The target is a Rap1a immunity protein domain-containing protein from Cohaesibacter, possibly a single domain of it.

Target sequence: MLYAIALLFWLFHGEPSVAFEPKGFTGEKFLGACLSDDPLQQRACNDYFSAVIQSYKMGGGVVYVQTHARIEDEKERSRAIWEALQVCHGAAFNPKEAQSDVIKHLQQNPSMQRSSADLMIIVSLMEMFPCN

Starting nanobody, numbered sequentially rather than by an antibody scheme: EVQLQESGGGLVQAGGSLRLSCAASGSISSNRAMGWYRQAPGKQREVVAVIVSEVLTLYVDSVKGRFTISRDNAKNTVYLQMNSLKPEDTAVYYCNVVGSRRRVGAEWGKGTLVTVSS

Predicted structure:
Amino acid sequence: MLYAIALLFWLFHGEPSVAFEPKGFTGEKFLGACLSDDPLQQRACNDYFSAVIQSYKMGGGVVYVQTHARIEDEKERSRAIWEALQVCHGAAFNPKEAQSDVIKHLQQNPSMQRSSADLMIIVSLMEMFPCN
Amino acid sequence: EVQLQESGGGLVQAGGSLRLSCAASGSISSNRAMGWYRQAPGKQREVVAVIVSEVLTLYVDSVKGRFTISRDNAKNTVYLQMNSLKPEDTAVYYCNVVGSRRRVGAEWGKGTLVTVSS
């Protein structure tokens, strides 16, 4: 919930903001947490990934509503929301498998690790589950 | 099959502005996420901004509030408005479809060079 609000605010904020001194939570830091043997780091990895997924899907709900499409079936609506977000994951989306695949993708693409973790997770999903 | 041509780069003083354009041939801009990427000398290409829809744009932290990605579907063109430019923004800028199946690297254009002097 917290990440969803922050993500939506930053995604839709129209005015320029000062370049952040933040080296916020980077793809490198996310990957480090996910590959750590420390249980607290593993929990942080899982919780962060879940929050990004929930936040991105919430943004997709906004995009979906603004296209004026209405789908009553929950499964079909969820698929349409993901497709509006340019993530076309087929019949079943499995968050556990997606997290593992994103981690592997980040390991194979070091340039992505220097950017913010939330953006890198989202772009990885779009690259791994492309829409035609 | 989709051809992308970047333009609008140049030499600019720190604090200045540039607007990059990405003209696309074919029908890609209205339904596909488009991204701007940059490659600084000696570094790997990195994503800078992504436009998923008219109301959903994503930016790396270092450019949030300074750069704006947009598109004009009638012109089949994606833009990157870059304000408050810094020397660390110096790079060759590229556009591409985000999430292209299997052939993302084959669709890269020549890019447009942005040099920001202090």

Every structure and outcome here is a computed view of the interface, and none has been measured at the bench.

The first variant is Leu56Met, in the binder's CDR2, and predicted affinity for the target is maintained. Leu56 packs against Val63 in a target helix, whereas the longer, more flexible methionine reaches the target's Tyr56 and Leu85. Meanwhile the binder's Ser53 loses touch with target Val63, and its Val55 with target Gln66. It looks like an even trade of packing, and the starting design remains the parent, the best design so far and the one on which the next variant is built.

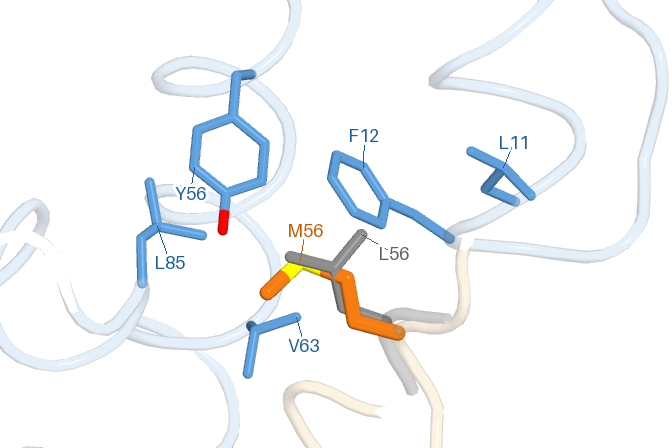
Leu56Met near target Tyr56, Val63 and Leu85, with the old side chain in gray, the new one in orange and target residues in blue. Here and below, any dashes link polar atoms that lie close in one sampled model; the text counts only contacts that most of the models share.

With Val50Ile, also in CDR2, the modelled complex holds together as before. The valine only grazes target Val123 and Met126, and the isoleucine only grazes Leu119 and Val123. There seems to be room for an extra carbon beside this hydrophobic helix face, but it makes no firm contact, and we keep the valine.

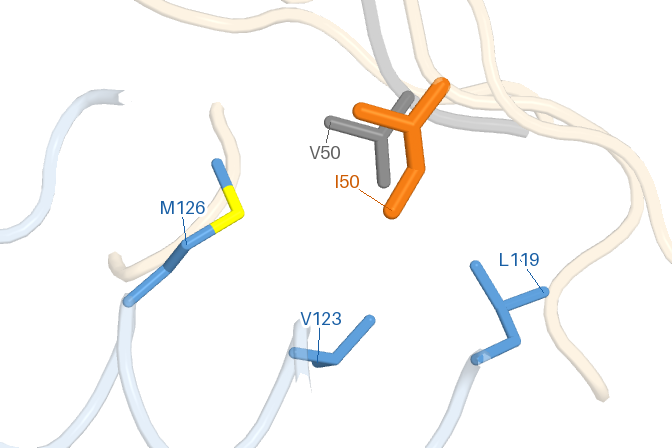
Val50Ile beside target Leu119, Val123 and Met126.

Thr57His leaves the binder's predicted hold on the target as it was. Although position 57 lies between two CDR2 leucines that pack on the target, neither threonine nor histidine makes a lasting contact there. That presumably explains why a ring can come in unnoticed. The parent is unchanged.

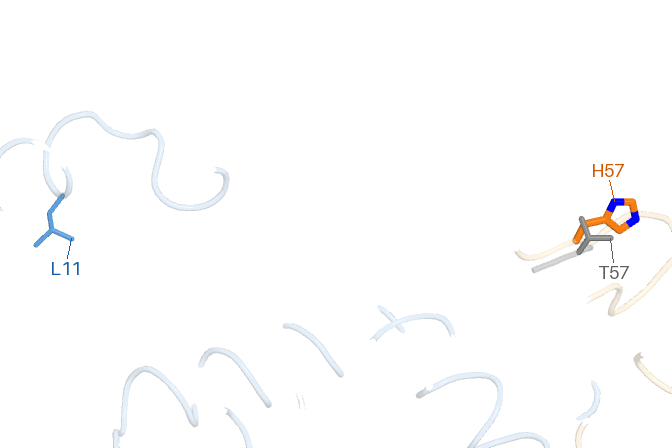
Thr57His, with target Leu11 drawn.

Following Val50Thr/Leu56Ile, the binder is expected to bind less tightly than the parent. The variant has no reliable pose, so we can reason only from the old contacts. Threonine has nearly the shape of valine but would bring a hydroxyl up to target Val123 and Met126, which offer it no side-chain partner. Isoleucine keeps position 56 hydrophobic while moving the branch point of the side chain that meets target Val63. I would suspect the hydroxyl first, but the swaps come together, and both are dropped.

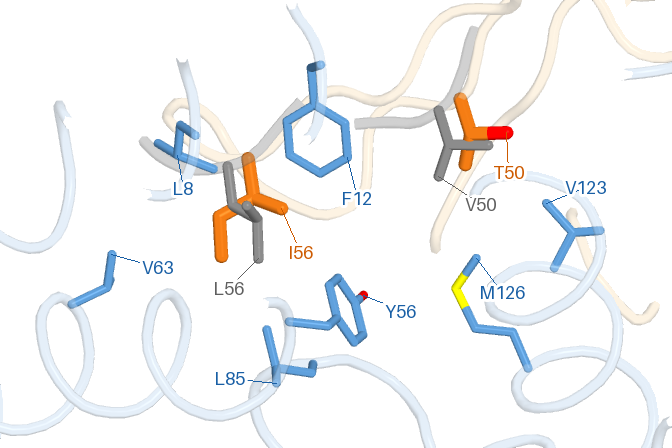
Val50Thr/Leu56Ile among target residues including Tyr56, Val63, Leu85, Val123 and Met126.

With Ala33Ser/Leu56Asp/Thr57Ser/Arg101Tyr installed, the nanobody is predicted to be a far inferior binder. Again the placement is too uncertain to read. In the parent, Ala33 of CDR1 rests on target Gln86, Leu56 on Val63, and Arg101 of CDR3 on Pro130 and Asn132, while Thr57 is free. Three contact positions therefore change at once. An aspartate against a valine could be costly, since a carboxylate gives up water to be buried, but no one swap can take the blame. None is kept.

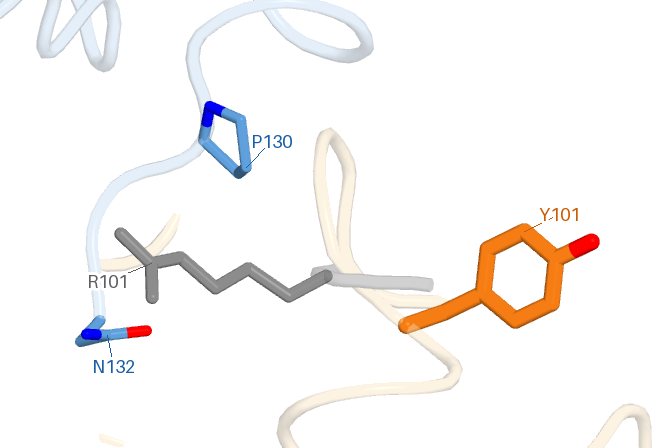
Arg101Tyr near target Pro130 and Asn132, with the variant laid onto the parent's pose.

For Val55Ile, the computed call is no difference. This CDR2 valine packs on target Val63 and Gln66, and isoleucine keeps both while extending to Val62. A slightly larger hydrophobe evidently fits along this helix, though the added contact brings no clear benefit. We stay with the starting design.

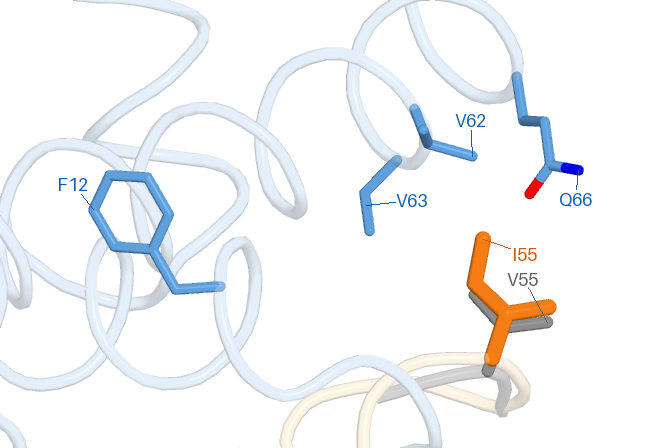
Val55Ile against target Val62, Val63 and Gln66.

Next comes Val55Ile/Leu56Ile/Val98Ile/Ala106Leu, and predicted affinity improves. Both CDR2 isoleucines pack on target Val63, although position 55 no longer reaches Gln66 and the binder's Ser53 comes off Val63. In CDR3, Ile98 sits on target Met126 as the valine did, and position 106 has no regular partner before or after.

The contacts do not show where the gain arises. Somewhat more hydrophobic bulk against the same patches is a plausible reason, but Val55Ile was neutral alone and the other swaps are not isolated. We do see that Ile56 can be accommodated, which adds to the suspicion on Thr50 earlier. All four swaps go into the new parent.

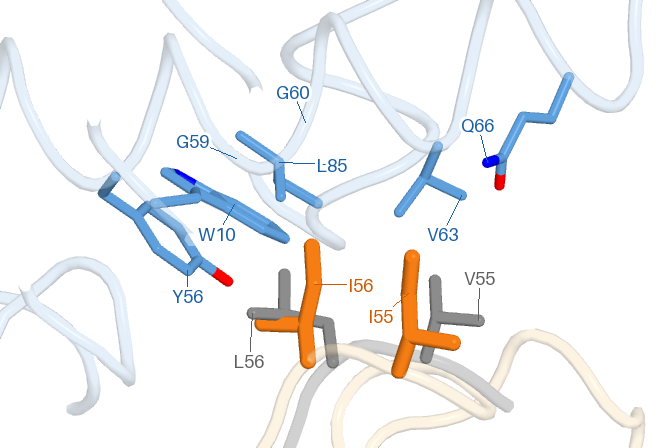
Val55Ile and Leu56Ile beside target residues including Gly59, Gly60, Val63 and Gln66.

With Ser29Pro/Val52Thr/Ser100Gly/Arg101Gly, the complex is modelled to be about as strong as before. The pose shifts, however. In CDR2, Val52 packs on target Leu85 and Met126, while the more polar threonine lies against Gln86. The binder's Ala33 and Val50 pick up Met126, and the backbone hydrogen bond to target Gln86 passes from Asn31 to Ala33.

Position 29 in CDR1 stays clear of the target, and Gly100 loses the serine's faint touch on target Pro130. Arg101 already lacks a persistent contact in this parent, and glycine makes none. The rearrangement seems to recover about what it gives up, and the variant is set aside.

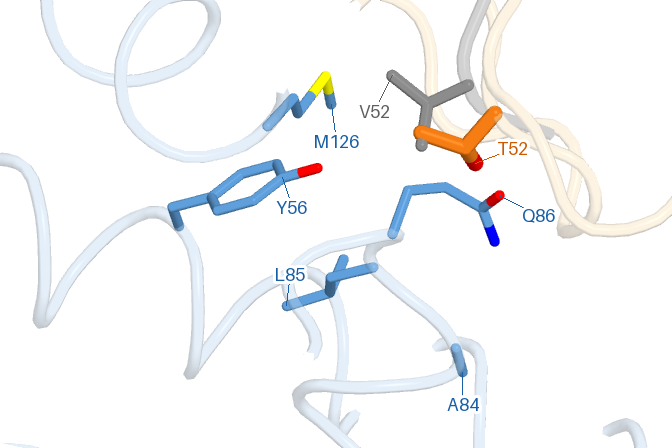
Val52Thr near target Leu85, Gln86 and Met126.

Ile55Phe/Arg101His leaves the predicted grip on the target unchanged. Phenylalanine retains the packing on target Val63 and reaches Thr67, one helical turn along, while His101 is as unengaged as the arginine. Position 55 apparently has space for an aromatic ring but little to gain from one. Neither swap is carried forward.

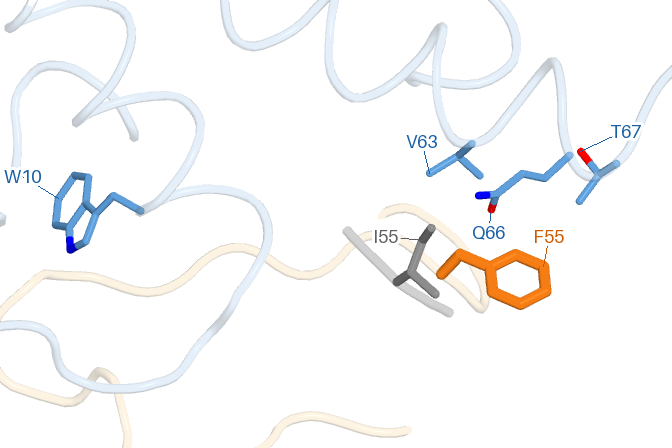
Ile55Phe alongside target Val63, Gln66 and Thr67.

After Ile56Val, the binder is expected to bind as tightly as the parent. The shorter side chain packs on target Gly59 and Leu85 in place of Val63, and the binder's Arg101 regains its contact with target Pro130. With methionine and valine each matching its parent, position 56 seems able to seat several nonpolar shapes on this patch. Ile56 stays.

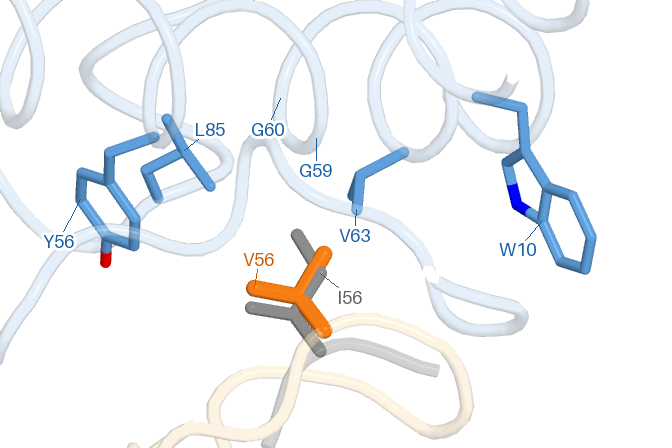
Ile56Val among target Tyr56, Gly59, Gly60, Val63 and Leu85.

Carrying Ser100Thr in CDR3, the nanobody is predicted to be an equivalent binder. Serine merely brushes target Pro130, and threonine makes no sustained contact, so little is at stake locally. A backbone hydrogen bond appears between framework Gln44 and target Arg114, with no evident payoff. The parent stands.

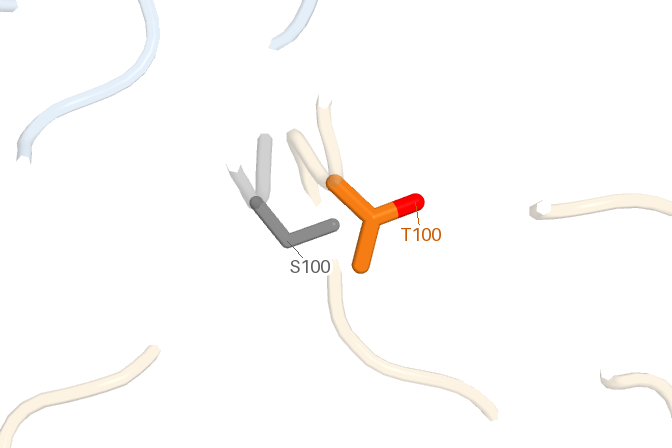
Ser100Thr, with no target residue close enough to be drawn.

On Ala33Phe/Tyr59Glu, the prediction is far worse. No dependable pose emerges. In the parent, the methyl of Ala33 already meets target Gln86, so a phenyl ring may have nowhere to go. Tyr59, in CDR2, lightly touches target Leu119, and glutamate would put a negative charge near that hydrophobic residue and the neighbouring Asp118. Either swap could do harm, and both are discarded.

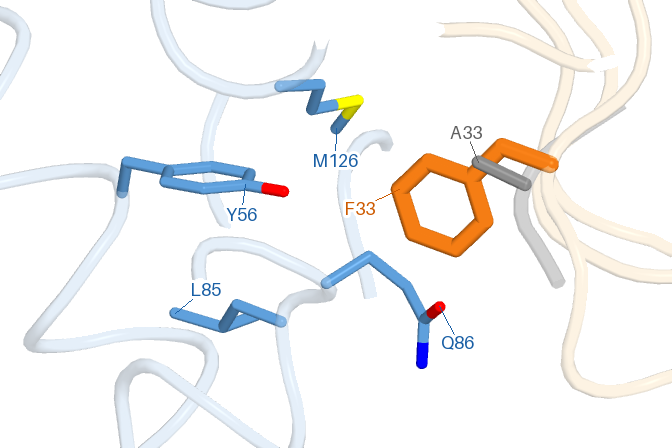
Ala33Phe near target Tyr56, Leu85, Gln86 and Met126.

The next variant, Ser100Gly/Arg103Lys, changes only CDR3, and computed affinity rises. Glycine brushes target Pro130 much as serine does. Arg103 has no stable contact, whereas lysine keeps the positive charge and just reaches Pro130 and Asn132 at the target's C-terminal end. Glycine may let the loop bend so that the slimmer lysine can approach, but these contacts are light and the credit cannot be divided. The pair is adopted, giving a new parent.

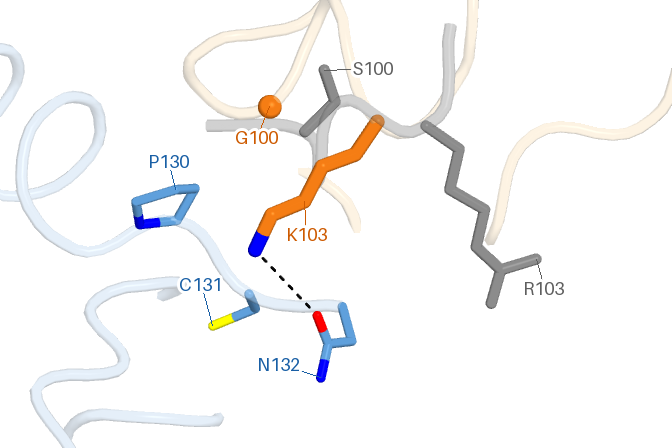
Ser100Gly/Arg103Lys near target Pro130, Cys131 and Asn132, with the old binder laid onto the new pose.

Owing to Glu54Asn, in CDR2, the modelled complex strengthens. Neither side chain has a steady contact with the target, and the one change elsewhere is that framework Val47 loses its packing on target Leu119, so the contacts do not explain the result. Removing a negative charge might help at a distance, or asparagine, which is comfortable in tight turns, might settle the loop. Whatever the cause, this gain belongs to a single swap, and Asn54 joins the parent.

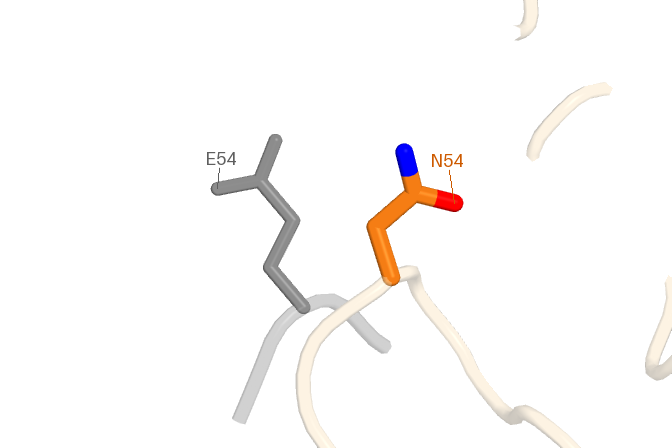
Glu54Asn, with no target residue near enough to be shown.

Ala33Ser leaves the predicted hold on the target far looser. Alanine packs on target Gln86, but serine only skims Gln86 and Met126. The damage spreads to all three binder loops: Arg32 loses its hydrogen bond to the backbone of target Cys131, Ser53 its packing on Val63, and Lys103 its hydrogen bond to Asn132. New packing of the binder's Val47 on Leu119, Val52 on Met126 and Arg101 on Pro130 does not make up for it.

One added hydroxyl is enough for all this, which suggests a close-fitting site with little tolerance for extra size or polarity. The same swap may well have contributed to the earlier loss that included Asp56. Ala33 is retained.

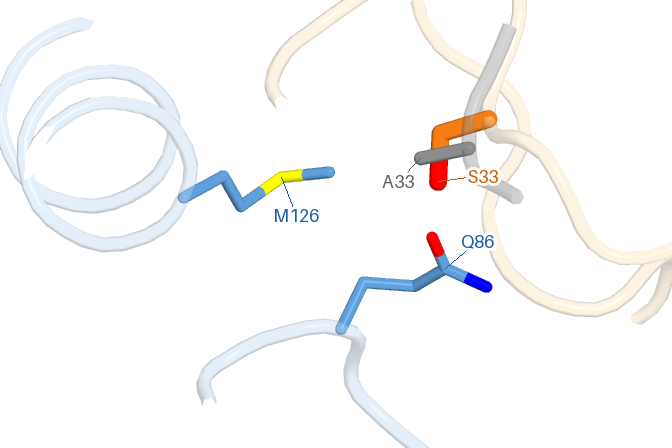
Ala33Ser beside target Gln86 and Met126.

Following Ala33Met/Val52Ala/Ser53Gly/Leu58Ile, the binder is expected to bind far less tightly. There is no trustworthy pose, but every swap disturbs a contact of the parent. Methionine is much longer than the alanine resting on target Gln86. In CDR2, Ala52 shortens the side chain that meets target Leu85, Gly53 strips a residue that packs on Val63 and hydrogen bonds to the backbone of Ala84, and Ile58 reshapes the one lying on Leu119 and Ile122. The result fits a need for alanine at 33, though the other swaps could contribute. The parent is kept.

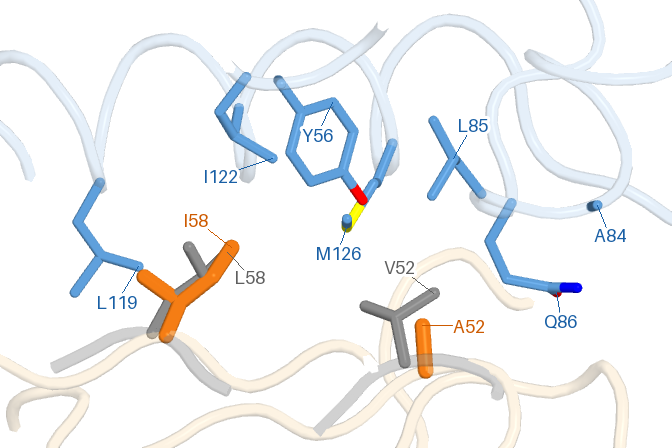
Val52Ala and Leu58Ile among target residues including Ala84, Leu85, Leu119 and Ile122.

The best design overall is thus the Glu54Asn variant, which carries Glu54Asn/Val55Ile/Leu56Ile/Val98Ile/Ser100Gly/Arg103Lys/Ala106Leu relative to the start. It is predicted to bind far better than the starting nanobody, with a well-defined modelled interface.

Final sequence: EVQLQESGGGLVQAGGSLRLSCAASGSISSNRAMGWYRQAPGKQREVVAVIVSNIITLYVDSVKGRFTISRDNAKNTVYLQMNSLKPEDTAVYYCNVIGGRRKVGLEWGKGTLVTVSS

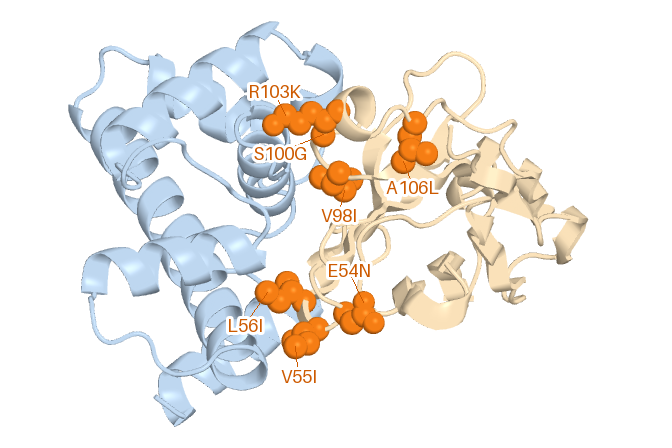
The whole final complex, with the target in pale blue, the binder in pale orange and the side chains that differ from the start as orange spheres.

What the predictions favor against this target is aliphatic packing on its helices. The binder's Ile55 and Ile56 cover target Val63, with Ile56 also on Gly59, and Val52 meets Leu85. On the helix running through target Leu119 to Met126, the binder's Val47 lies on Met120, Val50 on Leu119, Leu58 on Leu119 and Ile122, and Ile98 on Val123 and Met126. Positions 50, 55 and 56 accept more than one nonpolar side chain, though enlarging any one of them brings no predicted gain by itself.

Polar contacts complete the interface. The binder's Asn31 makes a backbone hydrogen bond with target Gln86, Arg32 and Ser53 bond to the backbones of Cys131 and Ala84, and framework Lys64 forms a salt bridge with Asp118, though none of these is tested alone. The models also favor asparagine over glutamate at binder position 54, and Gly100 together with Lys103, which ends up packing on target Pro130 and hydrogen bonding to Asn132.

The clearest preference is for alanine at binder position 33, against target Gln86. Every variant that replaces it is predicted to be far worse, and serine does that alone. Polar or charged side chains facing the hydrophobic patches, as with Thr50, Asp56 or Glu59, are also best avoided, though that evidence comes only from combined swaps and Thr52 is tolerated in a shifted pose.